# Side-chain requirements of an antibody Fv modelled against a putative glutaredoxin

## The starting design and its pose

The starting design is an antibody Fv modelled against a putative glutaredoxin protein. Its light chain lies along one helix of the target, while its heavy chain covers the end of that helix, the loop that follows and the neighbouring strands.

Target sequence: MGIHVLVRTTPPCGYCVKTKALLDMKGLAYTTEDHETPERVEAFKNAGHRSFPRVFIDDELIGGFDELQAHLQDKSSGDDDF

Starting design: VH: QVQLQESGPGLVKPSETLSLTCTVSGFSVSRNNLHWVRQAPGKGLEWLGVITYDGELYYNTPFTSRLTISVDTSKNQFSLKLSSVTAADTAVYYCAREGFGYLRHWGQGTLVTVSS VL: EIVLTQSPDFQSVTPKEKVTITCRASQSVDISVHWYQQKPDQSPKLLIKHATTLDSGIPSRFSGSGSGTDFTLTINSLEAEDAATYYCQQSVSGHWTFGQGTKLEIK

Modelled complex:
Amino acid sequence: MGIHVLVRTTPPCGYCVKTKALLDMKGLAYTTEDHETPERVEAFKNAGHRSFPRVFIDDELIGGFDELQAHLQDKSSGDDDF
Amino acid sequence: QVQLQESGPGLVKPSETLSLTCTVSGFSVSRNNLHWVRQAPGKGLEWLGVITYDGELYYNTPFTSRLTISVDTSKNQFSLKLSSVTAADTAVYYCAREGFGYLRHWGQGTLVTVSS
Amino acid sequence: EIVLTQSPDFQSVTPKEKVTITCRASQSVDISVHWYQQKPDQSPKLLIKHATTLDSGIPSRFSGSGSGTDFTLTINSLEAEDAATYYCQQSVSGHWTFGQGTKLEIK
């Protein structure tokens, strides 16, 4: 499973931090790409992305933090807790 | 096992519309940026355009008046239409799936010849 | 439009030699340059993404370097199967561009 996250650090990005923390907590390996230069921001916008973070799993866009969280729970959920 | 495959007529008459479909499997067209690239015989790669997962379209400048890229999510396909073709449009046409600024997955390509 | 100019257009090479191919962008593209290999009658194959990162399954004899406007693809010990045409591509502008290609042939 290849996880890649498009992030920024300037200005601070709370959902980027949460996303890294979620992946670290789950023990999942991932890579990041910081978008601090005008060229990287331009590439980001031209790819249709409008917000940080953007999470990809095996080159498929999952979305941001909320979508990643739902994606990871959906794979393990049986629907019921006692 | 990501796969892409182009299909469509291999011969198109001048002034008509070239129409190709890319059928994909192993991923959803609605969650990926999808590109068309062509290569004239003996020439280099030429980027034609992209439809983003959000439905935005970007076309290479010479093609903006002639090119249409569209998606059919129910069939998991996306398509290319190029109107008013000439012999200069003879090429192998590839569909491809974008990663993060690059194209890792390509179809096998289909040759389209424009000839009267 | 961002123009990518590769050099050389063609090179005849000997196995086991080090080969370098350059790609120069008409304006800064930071690290948003990617390299492809294409053999006759085949689809292009991604080699290197974001200037320096090898794609999964690509032999370690391939490497990439550069940022801004000047980029290099290196094959440290050429093998016969590396005879192919190589392309760079930029992904900064909304209109992607490829370099014109560099063809490598075996002597």
């Amino acid at each position: 499973m290849g996880i890649h996250v498009l992030v920024r650090t300037t200005p601070p990005c709370g959902y980027c931090v949460k996303t890294k923390a979620l992946l670290d907590m789950k023990g999942l390996a991932y890579t990041t790409e910081d978008h601090e230069t005008p060229e990287r921001v331009e590439a980001f916008k031209n790819a249709g992305h409008r917000s940080f973070p953007r999470v990809f799993i095996d080159d498929e866009l999952i979305g941001g933090f909320d979508e990643l969280q739902a994606h990871l729970q959906d794979k393990s959920s049986g629907d019921d807790d006692f | 096992q990501v796969q892409l495959q182009e299909s469509g007529p291999g011969l198109v008459k001048p002034s008509e519309t070239l129409s190709l479909t890319c059928t994909v499997s192993g991923f959803s067209v609605s969650r990926n940026n999808l590109h068309w690239v062509r290569q004239a015989p003996g020439k280099g790669l030429e980027w034609l355009g992209v439809i983003t997962y959000d439905g935005e379209l970007y076309y290479n400048t010479p093609f903006t008046s002639r090119l249409t890229i569209s998606v059919d999510t129910s069939k998991n396909q996306f398509s290319l239409k190029l109107s008013s073709v000439t012999a200069a449009d003879t090429a192998v046409y590839y569909c491809a799936r974008e990663g993060f600024g690059y194209l890792r997955h390509w179809g096998q390509g289909t040759l389209v010849t424009v000839s009267s | 439009e961002i123009v990518l100019t590769q050099s050389p257009d063609f090179q005849s090479v000997t196995p086991k030699e080090k080969v370098t191919i350059t790609c120069r962008a008409s304006q800064s593209v930071d690290i948003s340059v990617h390299w492809y290999q294409q053999k006759p009658d085949q689809s292009p194959k991604l080699l290197i993404k974001h200037a320096t990162t090898l794609d999964s399954g690509i032999p370690s004899r391939f490497s990439g370097s550069g940022s801004g406007t000047d980029f290099t693809l290196t094959i440290n010990s050429l093998e016969a199967e590396d005879a192919a045409t190589y392309y760079c591509q930029q992904s900064v502008s909304g209109h992607w561009t490829f370099g014109q290609g560099t063809k490598l042939e075996i002597k």

Numbering is sequential along each chain and follows no antibody convention. Binder residues are marked heavy or light, and all others belong to the target. Structures and outcomes alike are computed: each verdict rests on a model's assessment of the predicted interface, with no assay behind it.

On the helix, light S28, D30, I31 and V92 gather around target E39, R40, E42 and N46. CDR-H2 follows the target from N46 to R50, with heavy D54 and E56 forming salt bridges to R50. In CDR-H3, heavy F100 rests against target H4 and F56, while heavy R97, Y102 and R104 converge on target D59. Heavy R31 meets the adjacent strand at target E60.

Each variant is compared with the reference, meaning the best design up to that point.

## The light chain along the helix

Light V92→A, in CDR-L3, is predicted to be strongly deleterious. The valine lies against target E39 and E42, and its backbone hydrogen-bonds to N46. With alanine, the complex cannot be placed reliably, so its contacts are unknown. A methyl group may be too small to cover the aliphatic stems of these glutamates, and the valine stays.

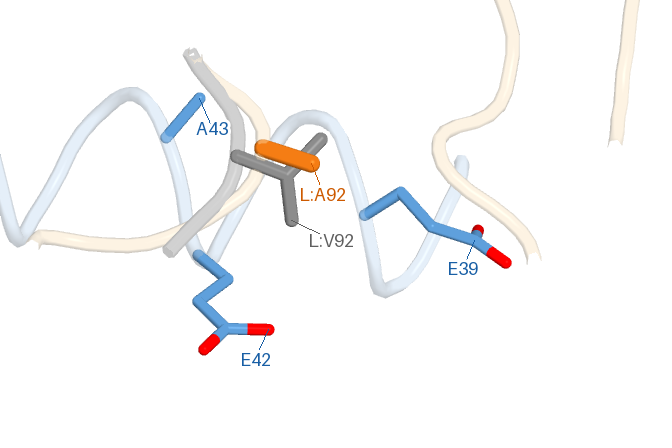
Light V92→A, laid onto the earlier design's pose beside target E39, E42 and A43, with the old side chain in gray, the new one in orange and target residues in blue. These views use one predicted model apiece and draw its polar contacts as dashes; the text follows the consensus of the predictions, so the two can differ.

Light S32→Y, in CDR-L1, is predicted to be beneficial. The serine has no consistent partner, whereas the tyrosine hydrogen-bonds to target E33 and lies against E33, R40 and A43. The ring seems to bridge strand and helix over a distance that serine cannot span. Light D30 loses its contact with target T37, but the variant becomes the reference.

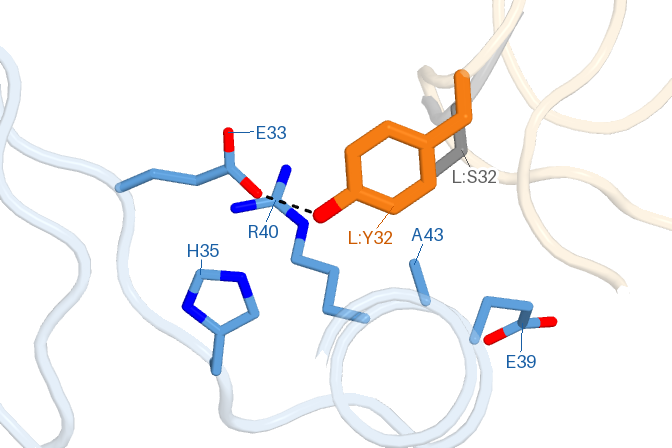
Light S32→Y with target E33, H35, E39, R40 and A43.

## CDR-H3 between helix and strands

For heavy F100→V, the predicted effect is strongly beneficial. In the current reference, the phenylalanine sits differently than at the start, touching target L6, E33, A43, F44, A47 and H49. Valine instead settles on the strand residues H4, L6 and F56. A compact, branched side chain probably fits that surface better than a large ring does. This change is carried forward alongside light Y32.

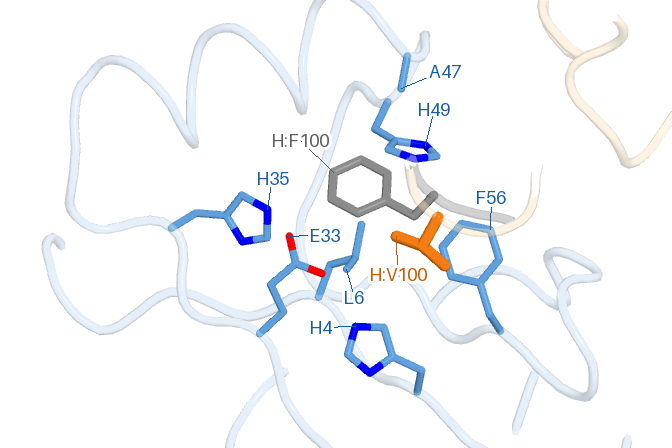
Heavy F100→V among target H4, L6, E33, H35, A47, H49 and F56.

Heavy E98→Y is predicted to be strongly deleterious and is not retained. The glutamate only grazes target A47 and D59, and the tyrosine makes fuller contact with A47, so the contacts do not explain the loss. The glutamate may help to organize its own loop, which also carries heavy R97 and R104.

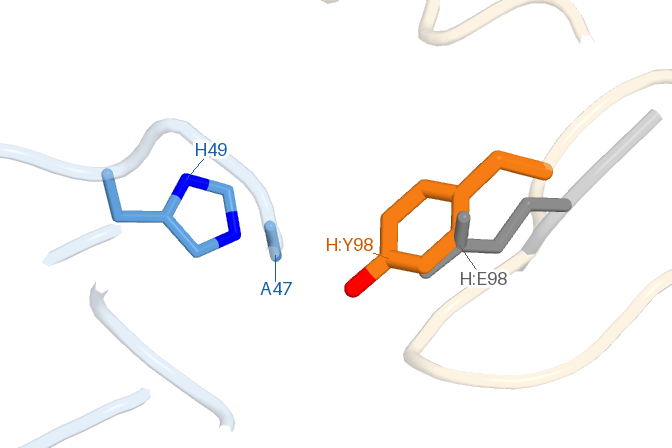
Heavy E98→Y beside target A47 and H49.

At the adjacent position, heavy G99→Y is predicted to be neutral. The glycine is in marginal contact with target F56 and D59, and the tyrosine rests against both. However, heavy V100 loses target H4, and heavy Y102 loses its hydrogen bond to D59. Even with light D30 regaining target T37, gains and losses appear to cancel, and the reference keeps glycine.

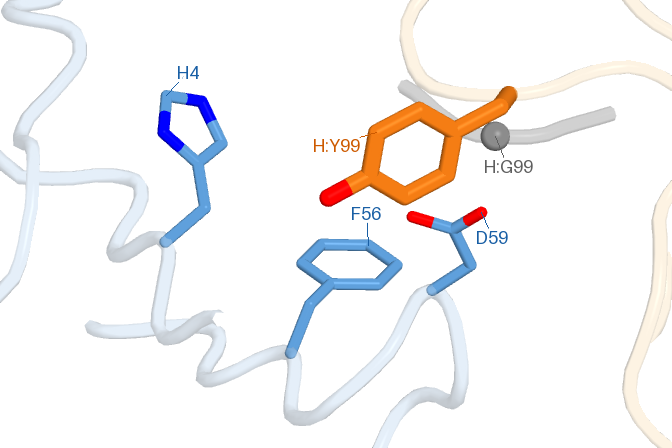
Heavy G99→Y with target H4, F56 and D59.

A strongly deleterious effect is predicted for heavy Y102→E. The tyrosine hydrogen-bonds to target D59, whereas the glutamate brings a negative charge close to that aspartate. Repulsion is the likely cause, and added contact between heavy R104 and D59 does not compensate. The tyrosine remains.

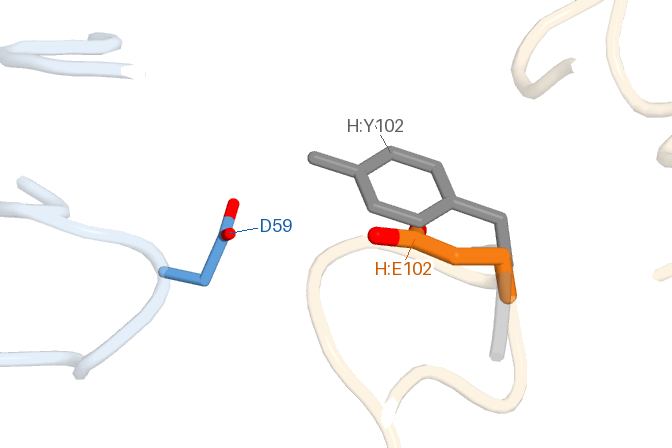
Heavy Y102→E next to target D59.

Heavy E98→V is predicted to be strongly deleterious. Of the glutamate's faint contacts with target A47 and D59, valine keeps only the latter, while heavy R97 and R104 gain interactions with D59. Again the contacts offer no clear explanation. Since both an aromatic and a small aliphatic replacement fare badly, the charge or polarity of the retained glutamate may matter more than its size.

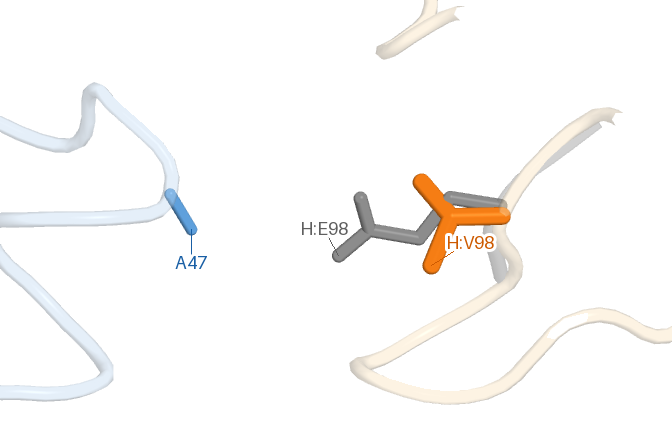
Heavy E98→V near target A47.

## The flanks at target R40 and E60

In CDR-L3, light S91→D is predicted to be strongly deleterious. The serine merely brushes target A43. The aspartate forms a salt bridge with R40, and the backbones of light D91 and V92 both hydrogen-bond to that arginine. Meanwhile, light S28 loses its hydrogen bond to target E39, and light D30 no longer lies against E39 and R40. The new ion pair seems to come at the expense of CDR-L1, and serine is kept.

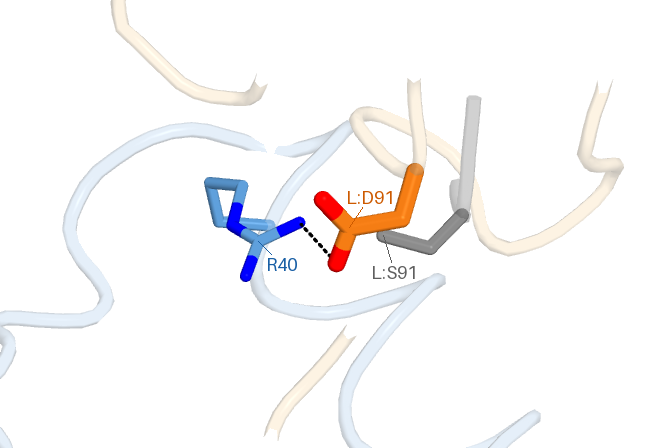
Light S91→D with target R40.

The prediction for heavy S28→Y, in CDR-H1, is neutral. The serine hydrogen-bonds through its backbone to target E60, and the tyrosine finds no lasting contact. That peripheral bond apparently contributes little, and the reference is unchanged.

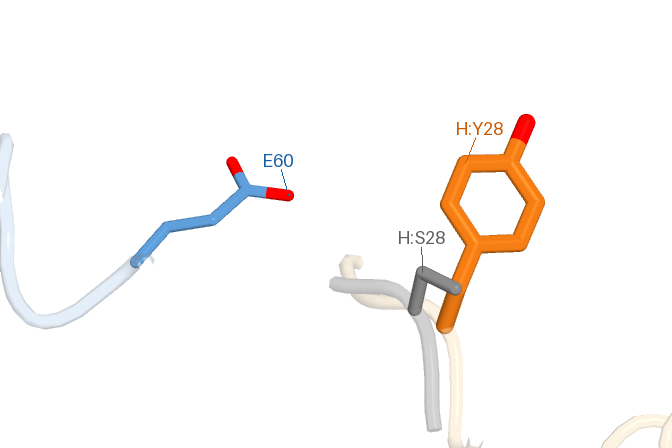
Heavy S28→Y near target E60.

Light V92→Y is predicted to be neutral and is not adopted. Tyrosine preserves the valine's contacts with target E39, E42 and N46 and adds A43, but heavy T52, Y53 and Y58 lose their packing against target A47, G48 and N46, respectively. Taken with the alanine variant, this suggests that the position needs some bulk, with no net gain from a larger ring.

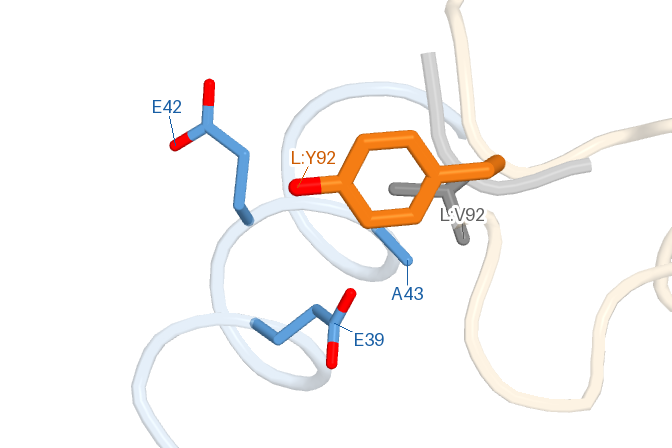
Light V92→Y beside target E39, E42 and A43.

In CDR-L1, light I31→K is predicted to be strongly deleterious. The isoleucine leans on target R40, whereas the lysine reaches E33 and places its positive charge near R40. Repulsion from the arginine plausibly outweighs both that new contact and a salt bridge gained between heavy R31 and target E60. Isoleucine stays in the reference.

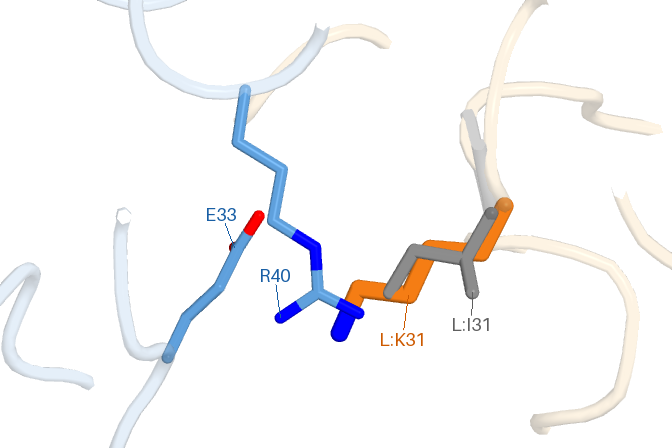
Light I31→K with target E33 and R40.

## The heavy chain around the end of the helix

Heavy G101→Y, in CDR-H3, is predicted to be beneficial. Where glycine has no persistent contact, tyrosine fits against target E33, H35, A43, F44 and A47 and hydrogen-bonds to H35. Hydrogen bonds also appear from heavy N32 to target E60 and from light H50 to target E33. The ring covers much of the surface that heavy F100 touched before its replacement, suggesting that heavy V100 and Y101 divide the site between them. This variant becomes the reference.

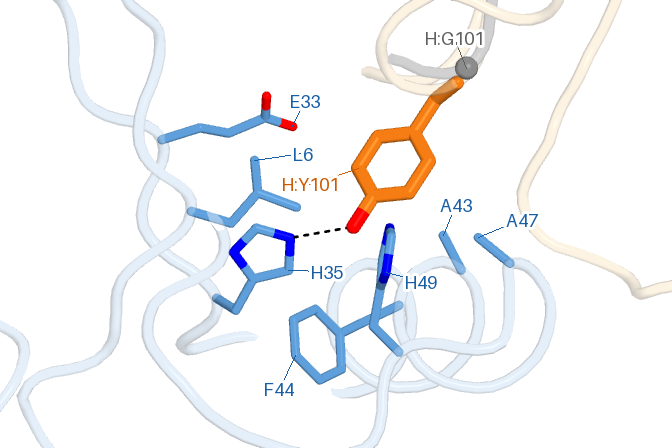
Heavy G101→Y among target L6, E33, H35, A43, F44, A47 and H49.

In CDR-H2, heavy Y53→Q has a neutral predicted effect. Glutamine keeps the tyrosine's hydrogen bonds to target H49 and the G48 backbone, as well as its contact with L61. Heavy D54 takes over the packing against G48, while heavy Y102 loses its bond to target D59. The ring appears dispensable when the polar contacts survive, though the reference retains it.

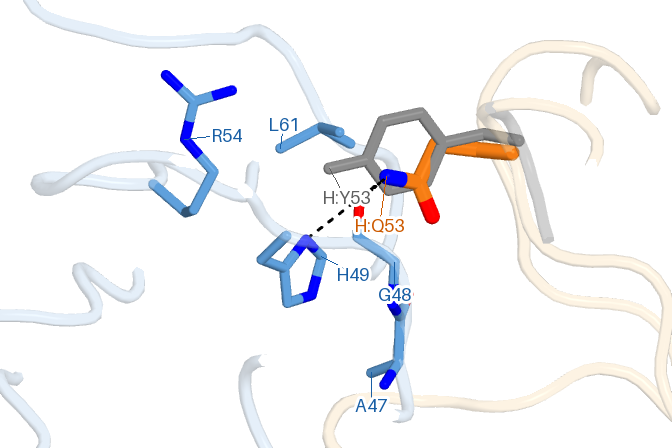
Heavy Y53→Q with target A47, G48, H49, R54 and L61.

## CDR-L1 and CDR-H1 at the rim

Light I31→L is predicted to be neutral, and isoleucine is kept. Leucine touches target R40 more lightly than isoleucine does, at no evident cost. This supports the inference that the lysine variant suffers mainly from its charge.

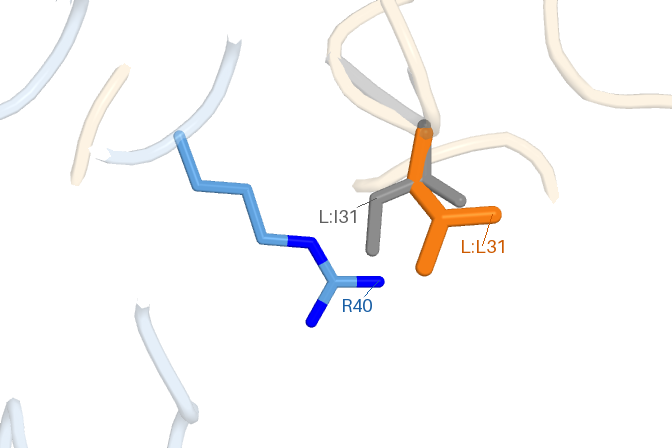
Light I31→L beside target R40.

A neutral outcome is predicted for heavy R31→P. The arginine lies along target E60 and shares a backbone hydrogen bond with L61, whereas proline only skims L61. Heavy S28 and N32 lose their bonds to target E60 and heavy R97 its bond to D58, while heavy Y102 gains packing against D59. This edge of the interface seems tolerant, but the change is not carried forward.

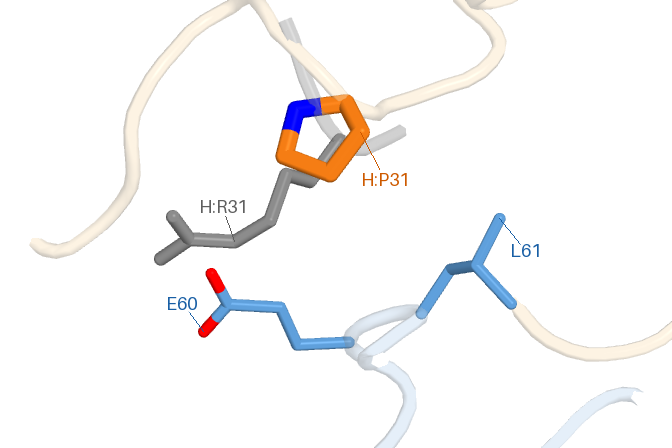
Heavy R31→P with target E60 and L61.

Light D30→R is predicted to be deleterious. Although close to the like-charged target E39, the aspartate hydrogen-bonds to T37, lies against E39 and R40, and forms a salt bridge with R40. Arginine makes only glancing contact with these residues. Elsewhere, heavy D54 and Y101 gain contacts, while heavy S28 and R31 lose theirs at target E60 and L61. Pairing with R40 probably matters more than relieving repulsion from E39, and the aspartate stays.

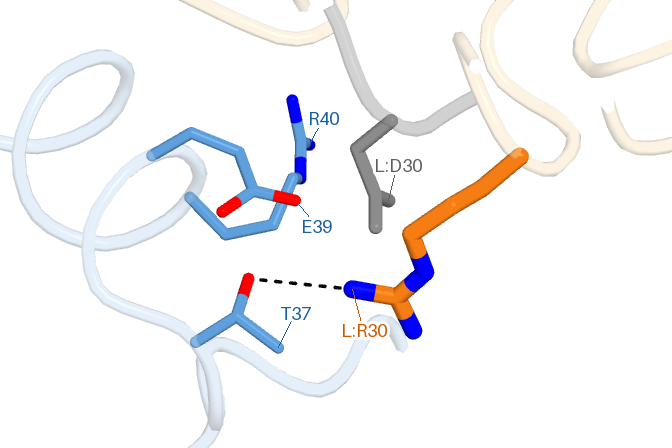
Light D30→R near target T37, E39 and R40.

## The interface as a whole

The best design carries light S32→Y / heavy F100→V / heavy G101→Y. Together these changes are predicted to be strongly beneficial relative to the start, and the interface is modelled with confidence.

Final design: VH: QVQLQESGPGLVKPSETLSLTCTVSGFSVSRNNLHWVRQAPGKGLEWLGVITYDGELYYNTPFTSRLTISVDTSKNQFSLKLSSVTAADTAVYYCAREGVYYLRHWGQGTLVTVSS VL: EIVLTQSPDFQSVTPKEKVTITCRASQSVDIYVHWYQQKPDQSPKLLIKHATTLDSGIPSRFSGSGSGTDFTLTINSLEAEDAATYYCQQSVSGHWTFGQGTKLEIK

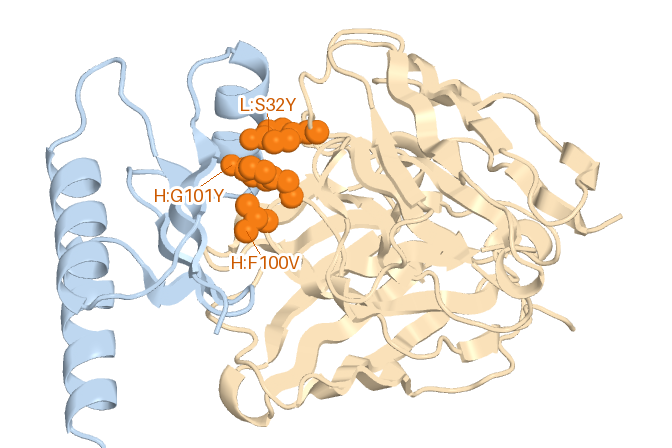
The whole final complex, with the target in pale blue, the binder in pale orange and the side chains that differ from the start as orange spheres.

The predictions favor a binder that fills the surface between the target's helix and strands. This calls for a compact hydrophobic residue at heavy 100, facing target H4, L6 and F56, and for tyrosines at heavy 101 and light 32, which combine ring packing with hydrogen bonds to target H35 and E33, respectively.

Around this core, they favor aspartate at light 30 and an uncharged aliphatic residue at light 31 beside target R40, serine at light 91, and more bulk than alanine at light 92. Near target D59, they favor keeping heavy Y102 and, for reasons the contacts leave open, heavy E98. Heavy 28, 31, 53 and 99 tolerate the replacements tried without benefiting from them.

The changes to avoid are positive charge beside target R40, an acid at heavy 102 facing D59, and a new salt bridge that displaces the contacts CDR-L1 already makes with the helix.